The target was a thioredoxin-like fold domain-containing protein from Brachyspira, possibly a single domain of it.

Target sequence: MFFNNNKKSQCNCGGSCQTSSEENARIKILGTGCNNCKKLEENTLKALKDMGINLTVGHVYDIEKIASYGVISTPSLVLDENVLSYGKVLNKDEIIELLKDKL

Starting nanobody, numbered sequentially along the chain: QVQLVESGGGLVQPGGSLRLSCAASGFTVSDYNMYWVRQAPGKGPEWLSHMSSGSGSTKYTDSVKGRFTISRDNAKNTLYLQMNSLKPDDTAVYYCVAFAEGDNDTFYWGQGTQVTVSS

Here is the predicted structure of the unmutated complex.
């Protein structure tokens, strides 16, 4: 959107704010910041490193935004707004398998 | 165990009103963050309204503010969405959703009720 100042950045967590351009990230983790969400994020970063891919991993914390993906549980892995997995902590090799034909 | 059953959908003319109900079982609606979400044909889900656990504070997305009202009846363990001034763009399947935070967050979805706004 031209002249797009309509979007407001804000801290949407009570003690662990993620200020970032993750809204534009192709790869996102959905979850409210639990330990399982952190583990999935770490494994995703490891998978991208092993694939030689230099992409950022975004994280969606806002419950309303997470619900708008239609998932039944978190953590969830999203690529290009498509949910690839929900409700489990994928290991590095599983993430590589999910991503290899789509990046 | 946890169930959410939506009802009250139907065919209505533009400008009309409907009240959706969400009967909950297996949990107490006032203990959970409750949401209404809709999905129009060919589109992804869109959150509409939130009622917080406990206090029952409400929040609405901009497209429905002033037209839709979320409420609950704790004695009936039921969540409601009053929809006024309906437009063709409101045509969708409407879902009641309960959120449970944990090591894995869980969203409990009802099966949905169809709302069709057409002349």
């Amino acid at each position: 959107m031209f002249f797009n100042n309509n979007k407001k950045s804000q801290c949407n967590c009570g003690g662990s704010c993620q200020t970032s351009s993750e809204e534009n990230a192709r790869i996102k983790i959905l979850g409210t910041g639990c330990n399982n969400c952190k583990k999935l994020e770490e494994n995703t970063l490891k998978a991208l490193k092993d694939m030689g891919i230099n992409l950022t991993v975004g994280h969606v914390y806002d419950i309303e935004k997470i619900a708008s993906y239609g998932v039944i549980s978190t953590p969830s892995l999203v690529l290009d707004e498509n949910v690839l997995s929900y409700g489990k902590v994928l290991n590095k090799d599983e993430i590589i398998e999910l991503l290899k034909d789509k990046l | 165990q946890v169930q959410l059953v939506e009802s009250g959908g139907g065919l209505v003319q533009p400008g009309g009103s409907l009240r959706l109900s969400c009967a909950a079982s297996g949990f107490t609606v006032s203990d959970y963050n409750m949401y209404w979400v809709r999905q129009a044909p060919g589109k992804g889900p869109e959150w509409l309204s939130h009622m917080s656990s406990g206090s029952g504070s409400t929040k609405y997305t901009d497209s429905v503010k002033g037209r839709f009202t979320i409420s609950r009846d704790n004695a009936k363990n039921t969540l409601y969405l009053q929809m006024n001034s309906l437009k063709p763009d409101d045509t969708a399947v409407y879902y009641c959703v309960a959120f449970a935070e944990g090591d894995n967050d869980t969203f409990y979805w009802g099966q949905g009720t169809q709302v069709t706004v057409s002349s």

All structures and reported effects on binding came from computation rather than experiment.

The first variant carried D103→Q, N104→R, T106→Y and F107→M in the binder's CDR3. Binder N104 had hydrogen-bonded to target N36 and the G87 backbone, and F107 had rested against target I63, I66, A67, V71 and I72, while D103 and T106 were peripheral. The variant scored far below the starting design, which remained the working design. No reliable complex was predicted, perhaps because polar and hydrophobic contacts were disturbed together.

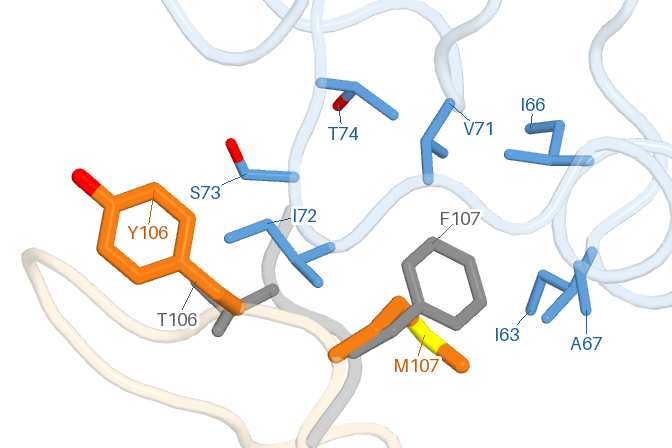
F107→M and T106→Y overlaid on the earlier pose near target I63, I72 and S73, with old side chains gray, new ones orange and target residues blue. Only one of the repeated predictions is pictured each time, with dashes for its possible hydrogen bonds; the text follows the consensus of the predictions, so the two can differ.

Y35→H, in CDR1, was paired with F107→N. Binder Y35 had lain against target I63 and E64, sharing I63 with F107. By the model, this variant was far less likely to bind, and it had no dependable placement. Smaller, more polar side chains probably covered the hydrophobic patch poorly.

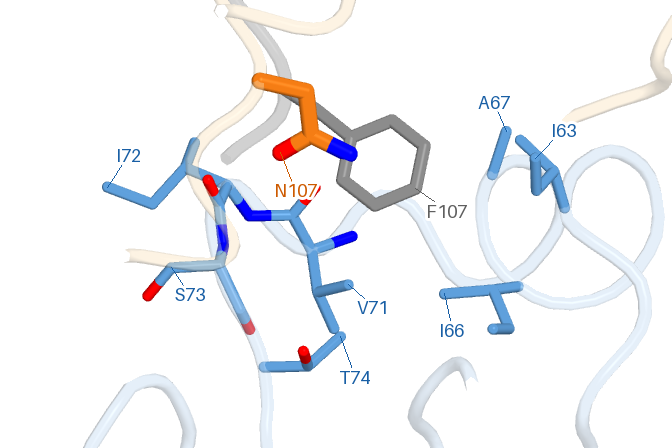
F107→N overlaid on the earlier pose beside target I63, I66 and I72.

Y35→W, G102→S, N104→Y and F107→I altered three contact residues and a glycine that only grazed target C34. The combination scored far below the working design and yielded no trustworthy complex. Position 107 stayed hydrophobic, but the branched isoleucine may have fitted badly, or the larger rings at 35 and 104 may have crowded the interface.

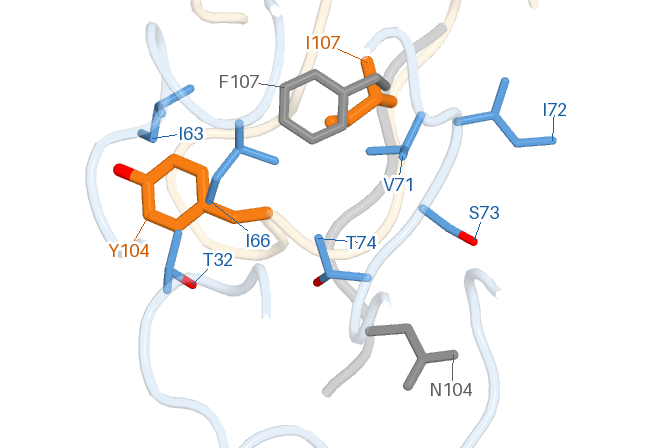
N104→Y and F107→I overlaid on the earlier pose near target T32, I72 and T74.

D105→T and T106→S changed adjacent CDR3 residues. Binder D105 had hydrogen-bonded to both the side chains and backbones of target T32 and T74, whereas T106 only brushed target I72 and S73. Binding became far less likely in the model, which could not place the nanobody with confidence. The conservative change at 106 was the weaker suspect, since threonine at 105 could hardly reproduce a carboxylate's hydrogen bonds.

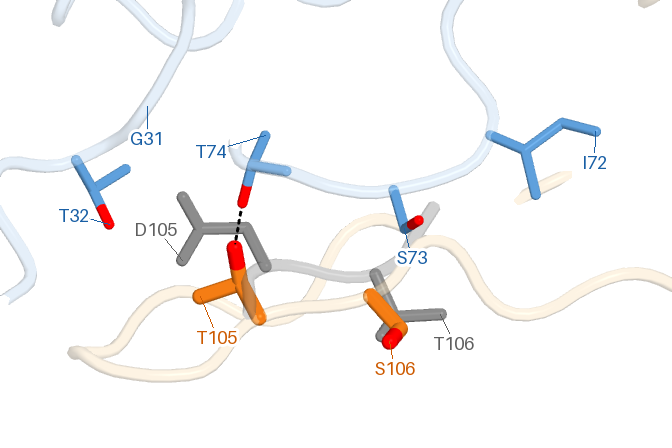
D105→T and T106→S beside target T32, S73 and T74.

F99→I and E101→Y replaced a CDR3 ring that contacted target T32 and I63 and a glutamate that skimmed T32. This variant scored about level with the working design and was not kept. Binder I99 retained only I63, while Y101 reached both T32 and I63. The nanobody also moved, costing Y35 its I63 contact and framework W47 its backbone hydrogen bond to target S68. Gains and losses apparently cancelled.

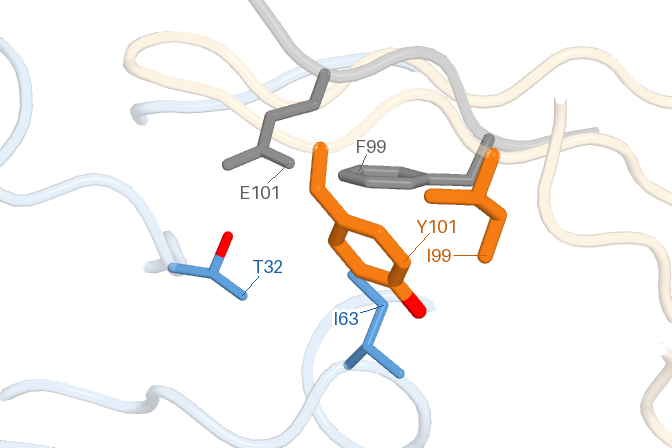
E101→Y and F99→I beside target T32 and I63.

Another variant combined Y35→F, H50→I, D105→G and F107→H. Binder H50, in CDR2, had made only slight contact with target E64, while the other three sat firmly in the interface. It scored far below the working design, with no credible binding mode. Glycine removed the carboxylate that engaged target T32 and T74, and histidine added polarity at the hydrophobic patch; either might have sufficed.

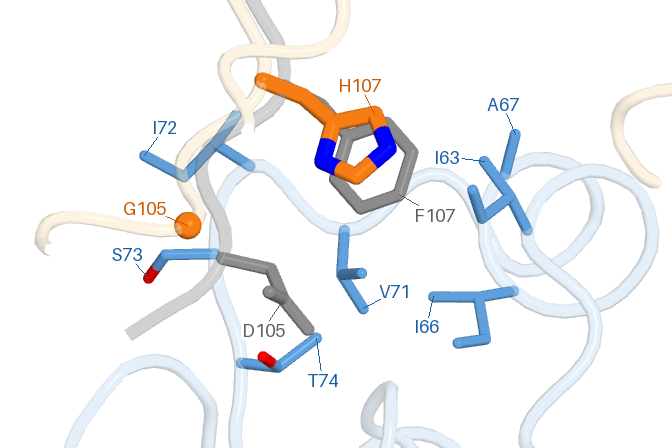
F107→H and D105→G overlaid on the earlier pose near target I66, I72 and T74.

F99→L, D103→T, T106→M and F107→Y changed both phenylalanines touching target I63, along with two marginal residues. The model rated binding far less likely and found no reliable arrangement. The added hydroxyl at 107 may have lacked room or a partner, although the other substitutions could also have contributed.

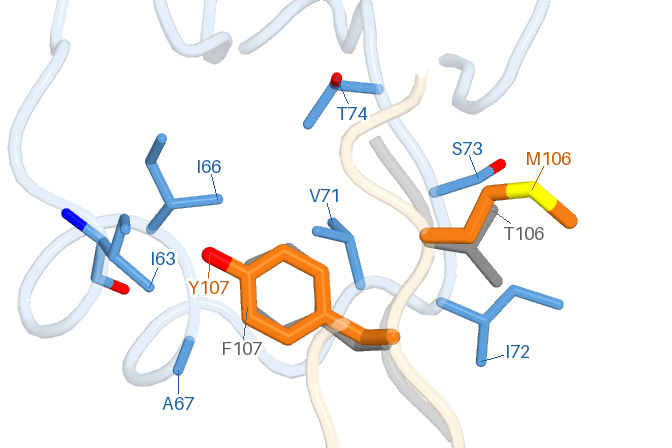
F107→Y and T106→M overlaid on the earlier pose near target I63, I72 and S73.

E101→Y, D105→Y, T106→N and F107→D replaced two lightly engaged residues, the aspartate bonded to target T32 and T74, and the ring against target I72. The variant scored far below the working design, and its position on the target was uncertain. Y101 had been tolerated earlier, so the likelier causes were a bulky ring at the polar site and a charge on the hydrophobic patch.

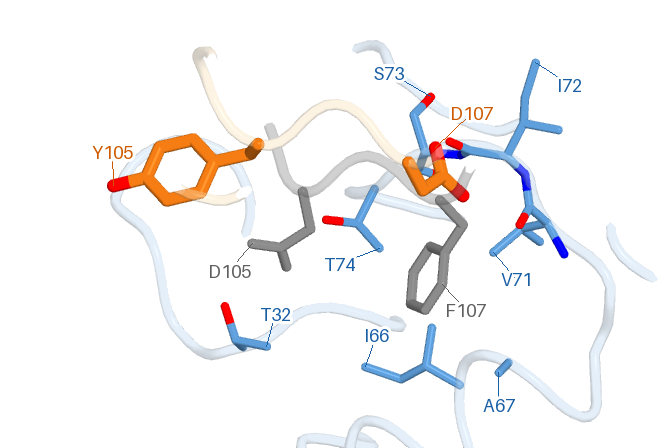
F107→D and D105→Y overlaid on the earlier pose near target T32, I72 and T74.

G102→Q, D103→N, N104→D and F107→Q covered the loop tip, which approached target C34 and N36, and the phenylalanine beyond it. Predicted binding was far less likely, and no convincing complex emerged. Aspartate lacks the amide donor that N104 probably offered the target G87 backbone, and glutamine was presumably too polar for position 107.

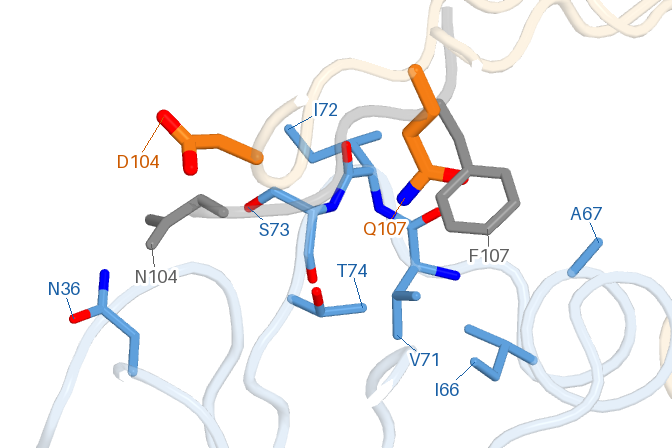
F107→Q and N104→D overlaid on the earlier pose near target N36, I72 and T74.

N104→Q and F107→W enlarged the amide that bonded to target N36 and G87 and the ring that met target I63 and I72. The pair scored far below the working design, without a dependable complex. Both substitutions preserved chemical class, suggesting that at least one site was sensitive to size.

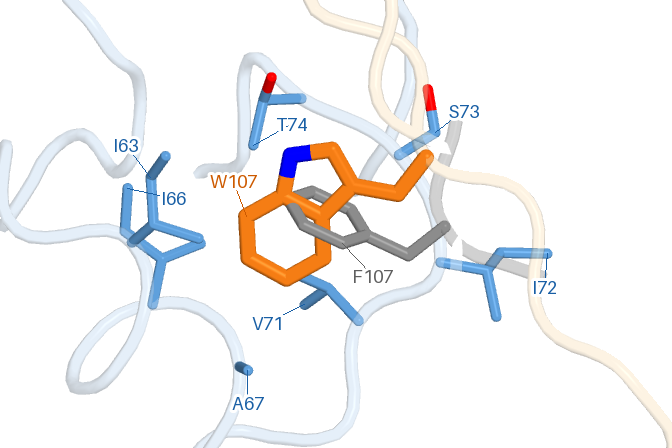
F107→W beside target I63, I66, V71 and I72.

N33→D and G54→Y, at CDR1 and CDR2 positions without steady target contact, came with T106→I at the interface edge and F107→L on the hydrophobic patch. This variant scored above the working design and replaced it. Binder L107 touched only target A67 and I72 but kept the backbone hydrogen bonding to I72. D33 grazed target I63, I106 remained peripheral and Y54 stayed clear. As the nanobody repositioned, its CDR2 residue K59 formed a salt bridge with target E64, and F99 reached target I66. The smaller, still hydrophobic leucine may have allowed this seating, but no substitution could be credited alone.

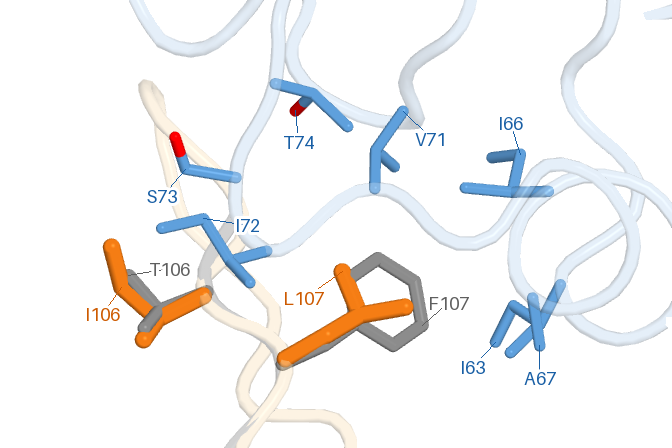
F107→L and T106→I beside target A67, I72 and S73.

On this new background, Y35→T and L107→Q replaced the binder's contacts with target I63 and E64 and with A67 and I72, respectively. The result was far less likely to bind, by the model, and could not be placed reliably. Glutamine is close to leucine in size, pointing to its polarity or to the loss of the ring at 35.

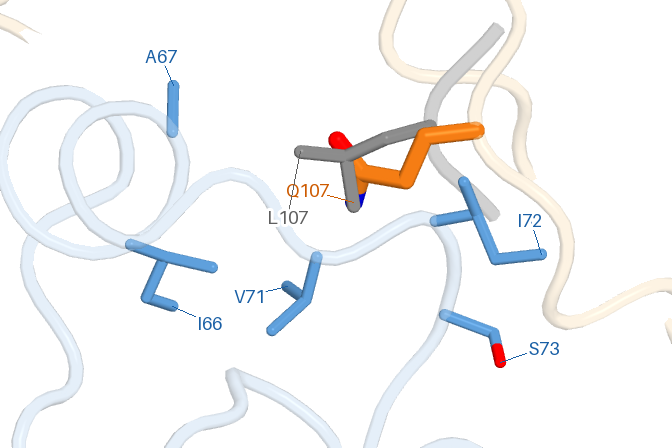
L107→Q overlaid on the earlier pose beside target A67, V71 and I72.

F99→L, D103→T, D105→K and L107→F followed. Binder F99 now touched target T32, I63 and I66, D103 was still peripheral, and D105 and L107 held their contacts around T74 and I72. The variant scored far below the working design and gave no trustworthy complex. Phenylalanine had already been accommodated at 107, making the charge reversal at 105 the leading suspect.

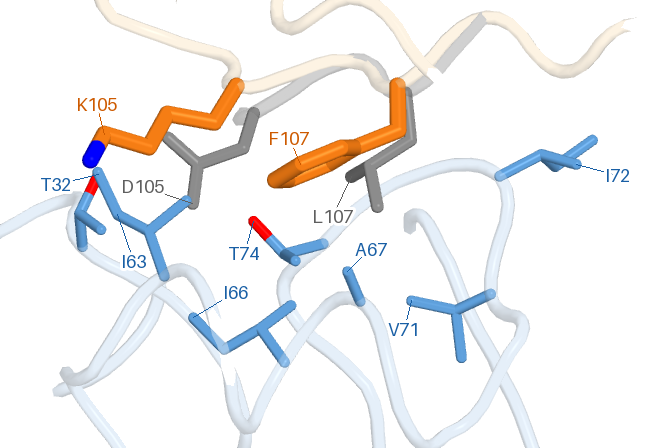
D105→K and L107→F overlaid on the earlier pose near target T32, I72 and T74.

A100→Q and E101→A changed a CDR3 residue with no steady contact and a glutamate that had come to lie against target I63. The model judged this variant more likely to bind, and it became the working design. Binder Q100 made no lasting contact, and A101 only brushed target T32. Framework W109 gained target A67 and L107 now reached I66, while F99 lost T32 and I66. Removing a charge beside hydrophobic I63 may have helped, but the contacts did not clearly explain the gain.

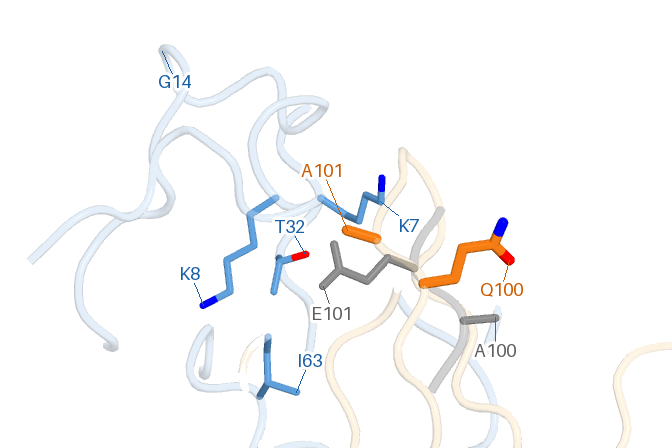
E101→A and A100→Q with target T32 and I63.

D105→E and I106→P altered the aspartate bonded to target T32 and T74 and its neighbour, which skimmed I72 and S73. They scored far below the working design, leaving the binding mode unresolved. The charge was retained, so glutamate's extra length or proline's constraint on the backbone probably upset the hydrogen-bond geometry.

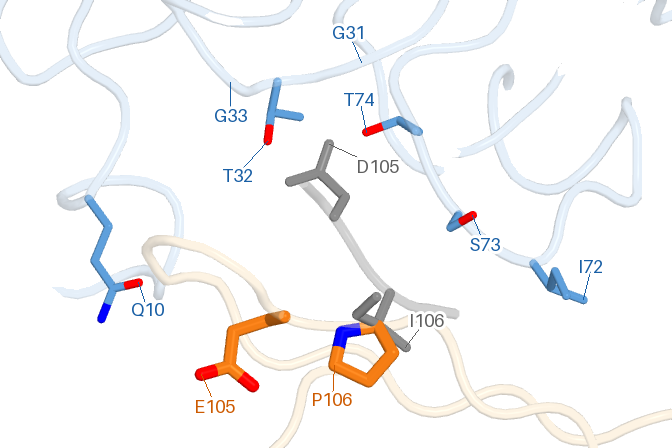
D105→E and I106→P overlaid on the earlier pose near target T32, I72 and T74.

A101→T and G102→T enlarged two small residues that lightly touched target T32 and G33. By the model, binding was far less likely. A complex was still predicted, with T101 grazing target T32 and T102 grazing C34, but binder L107 lost I66 and W109 lost A67. These modest changes hardly explained so large a drop; the branched side chains may have strained the loop.

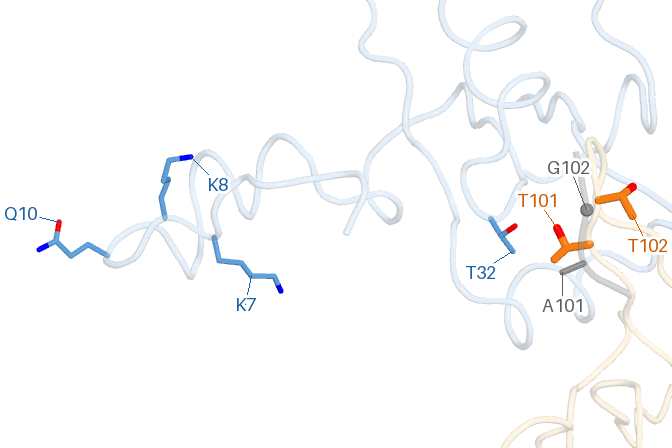
A101→T and G102→T with target K7, K8, Q10 and T32.

S30→I and S57→G, both without steady target contact, accompanied A101→P, near target T32, and L107→F, against I66, A67 and I72. The variant scored about the same as the working design and was not adopted. Binder F107 recovered target I63 and V71, W109 lost A67, and the other new residues made no steady contact. More extensive contact at 107 thus brought no net gain in this combination.

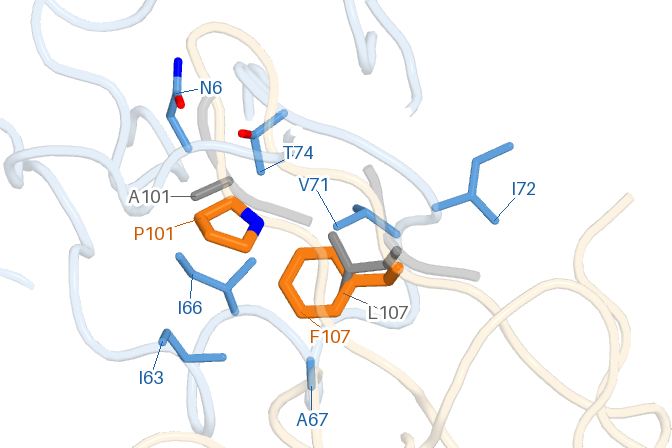
L107→F and A101→P with target I63, I66, V71 and I72.

The best design overall carried N33→D, G54→Y, A100→Q, E101→A, T106→I and F107→L. It scored far above the starting design, and its predicted interface was moderately confident.

Final sequence: QVQLVESGGGLVQPGGSLRLSCAASGFTVSDYDMYWVRQAPGKGPEWLSHMSSYSGSTKYTDSVKGRFTISRDNAKNTLYLQMNSLKPDDTAVYYCVAFQAGDNDILYWGQGTQVTVSS

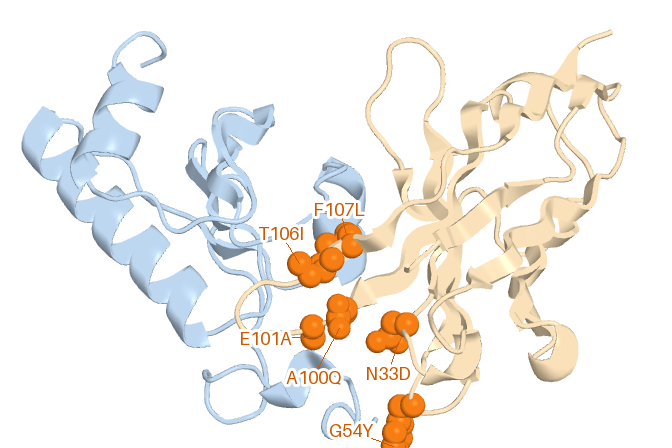
The whole final complex, with the target pale blue, the binder pale orange and the side chains differing from the start as orange spheres.

The predictions favored a binder that combined a precise polar anchor with hydrophobic cover. Binder D105 hydrogen-bonded to target T32 and T74, and N104 to target N36 and the G87 backbone; every variant replacing either scored far lower, though always with other substitutions present. Leucine or phenylalanine suited binder position 107, lying against target I66, A67 and I72 and pairing with the I72 backbone. Binder Y35 and F99 covered target I63, framework W109 lay along A67, G70 and I72, framework P45 and W47 met the E64–S68 stretch, and K59 supplied a positive charge for E64. The model's results argued for keeping these residues, with alanine at 101 and glycine at 102, and for avoiding polar or larger side chains at 107, proline at 106 alongside a longer acid at 105, and paired threonines at 101 and 102.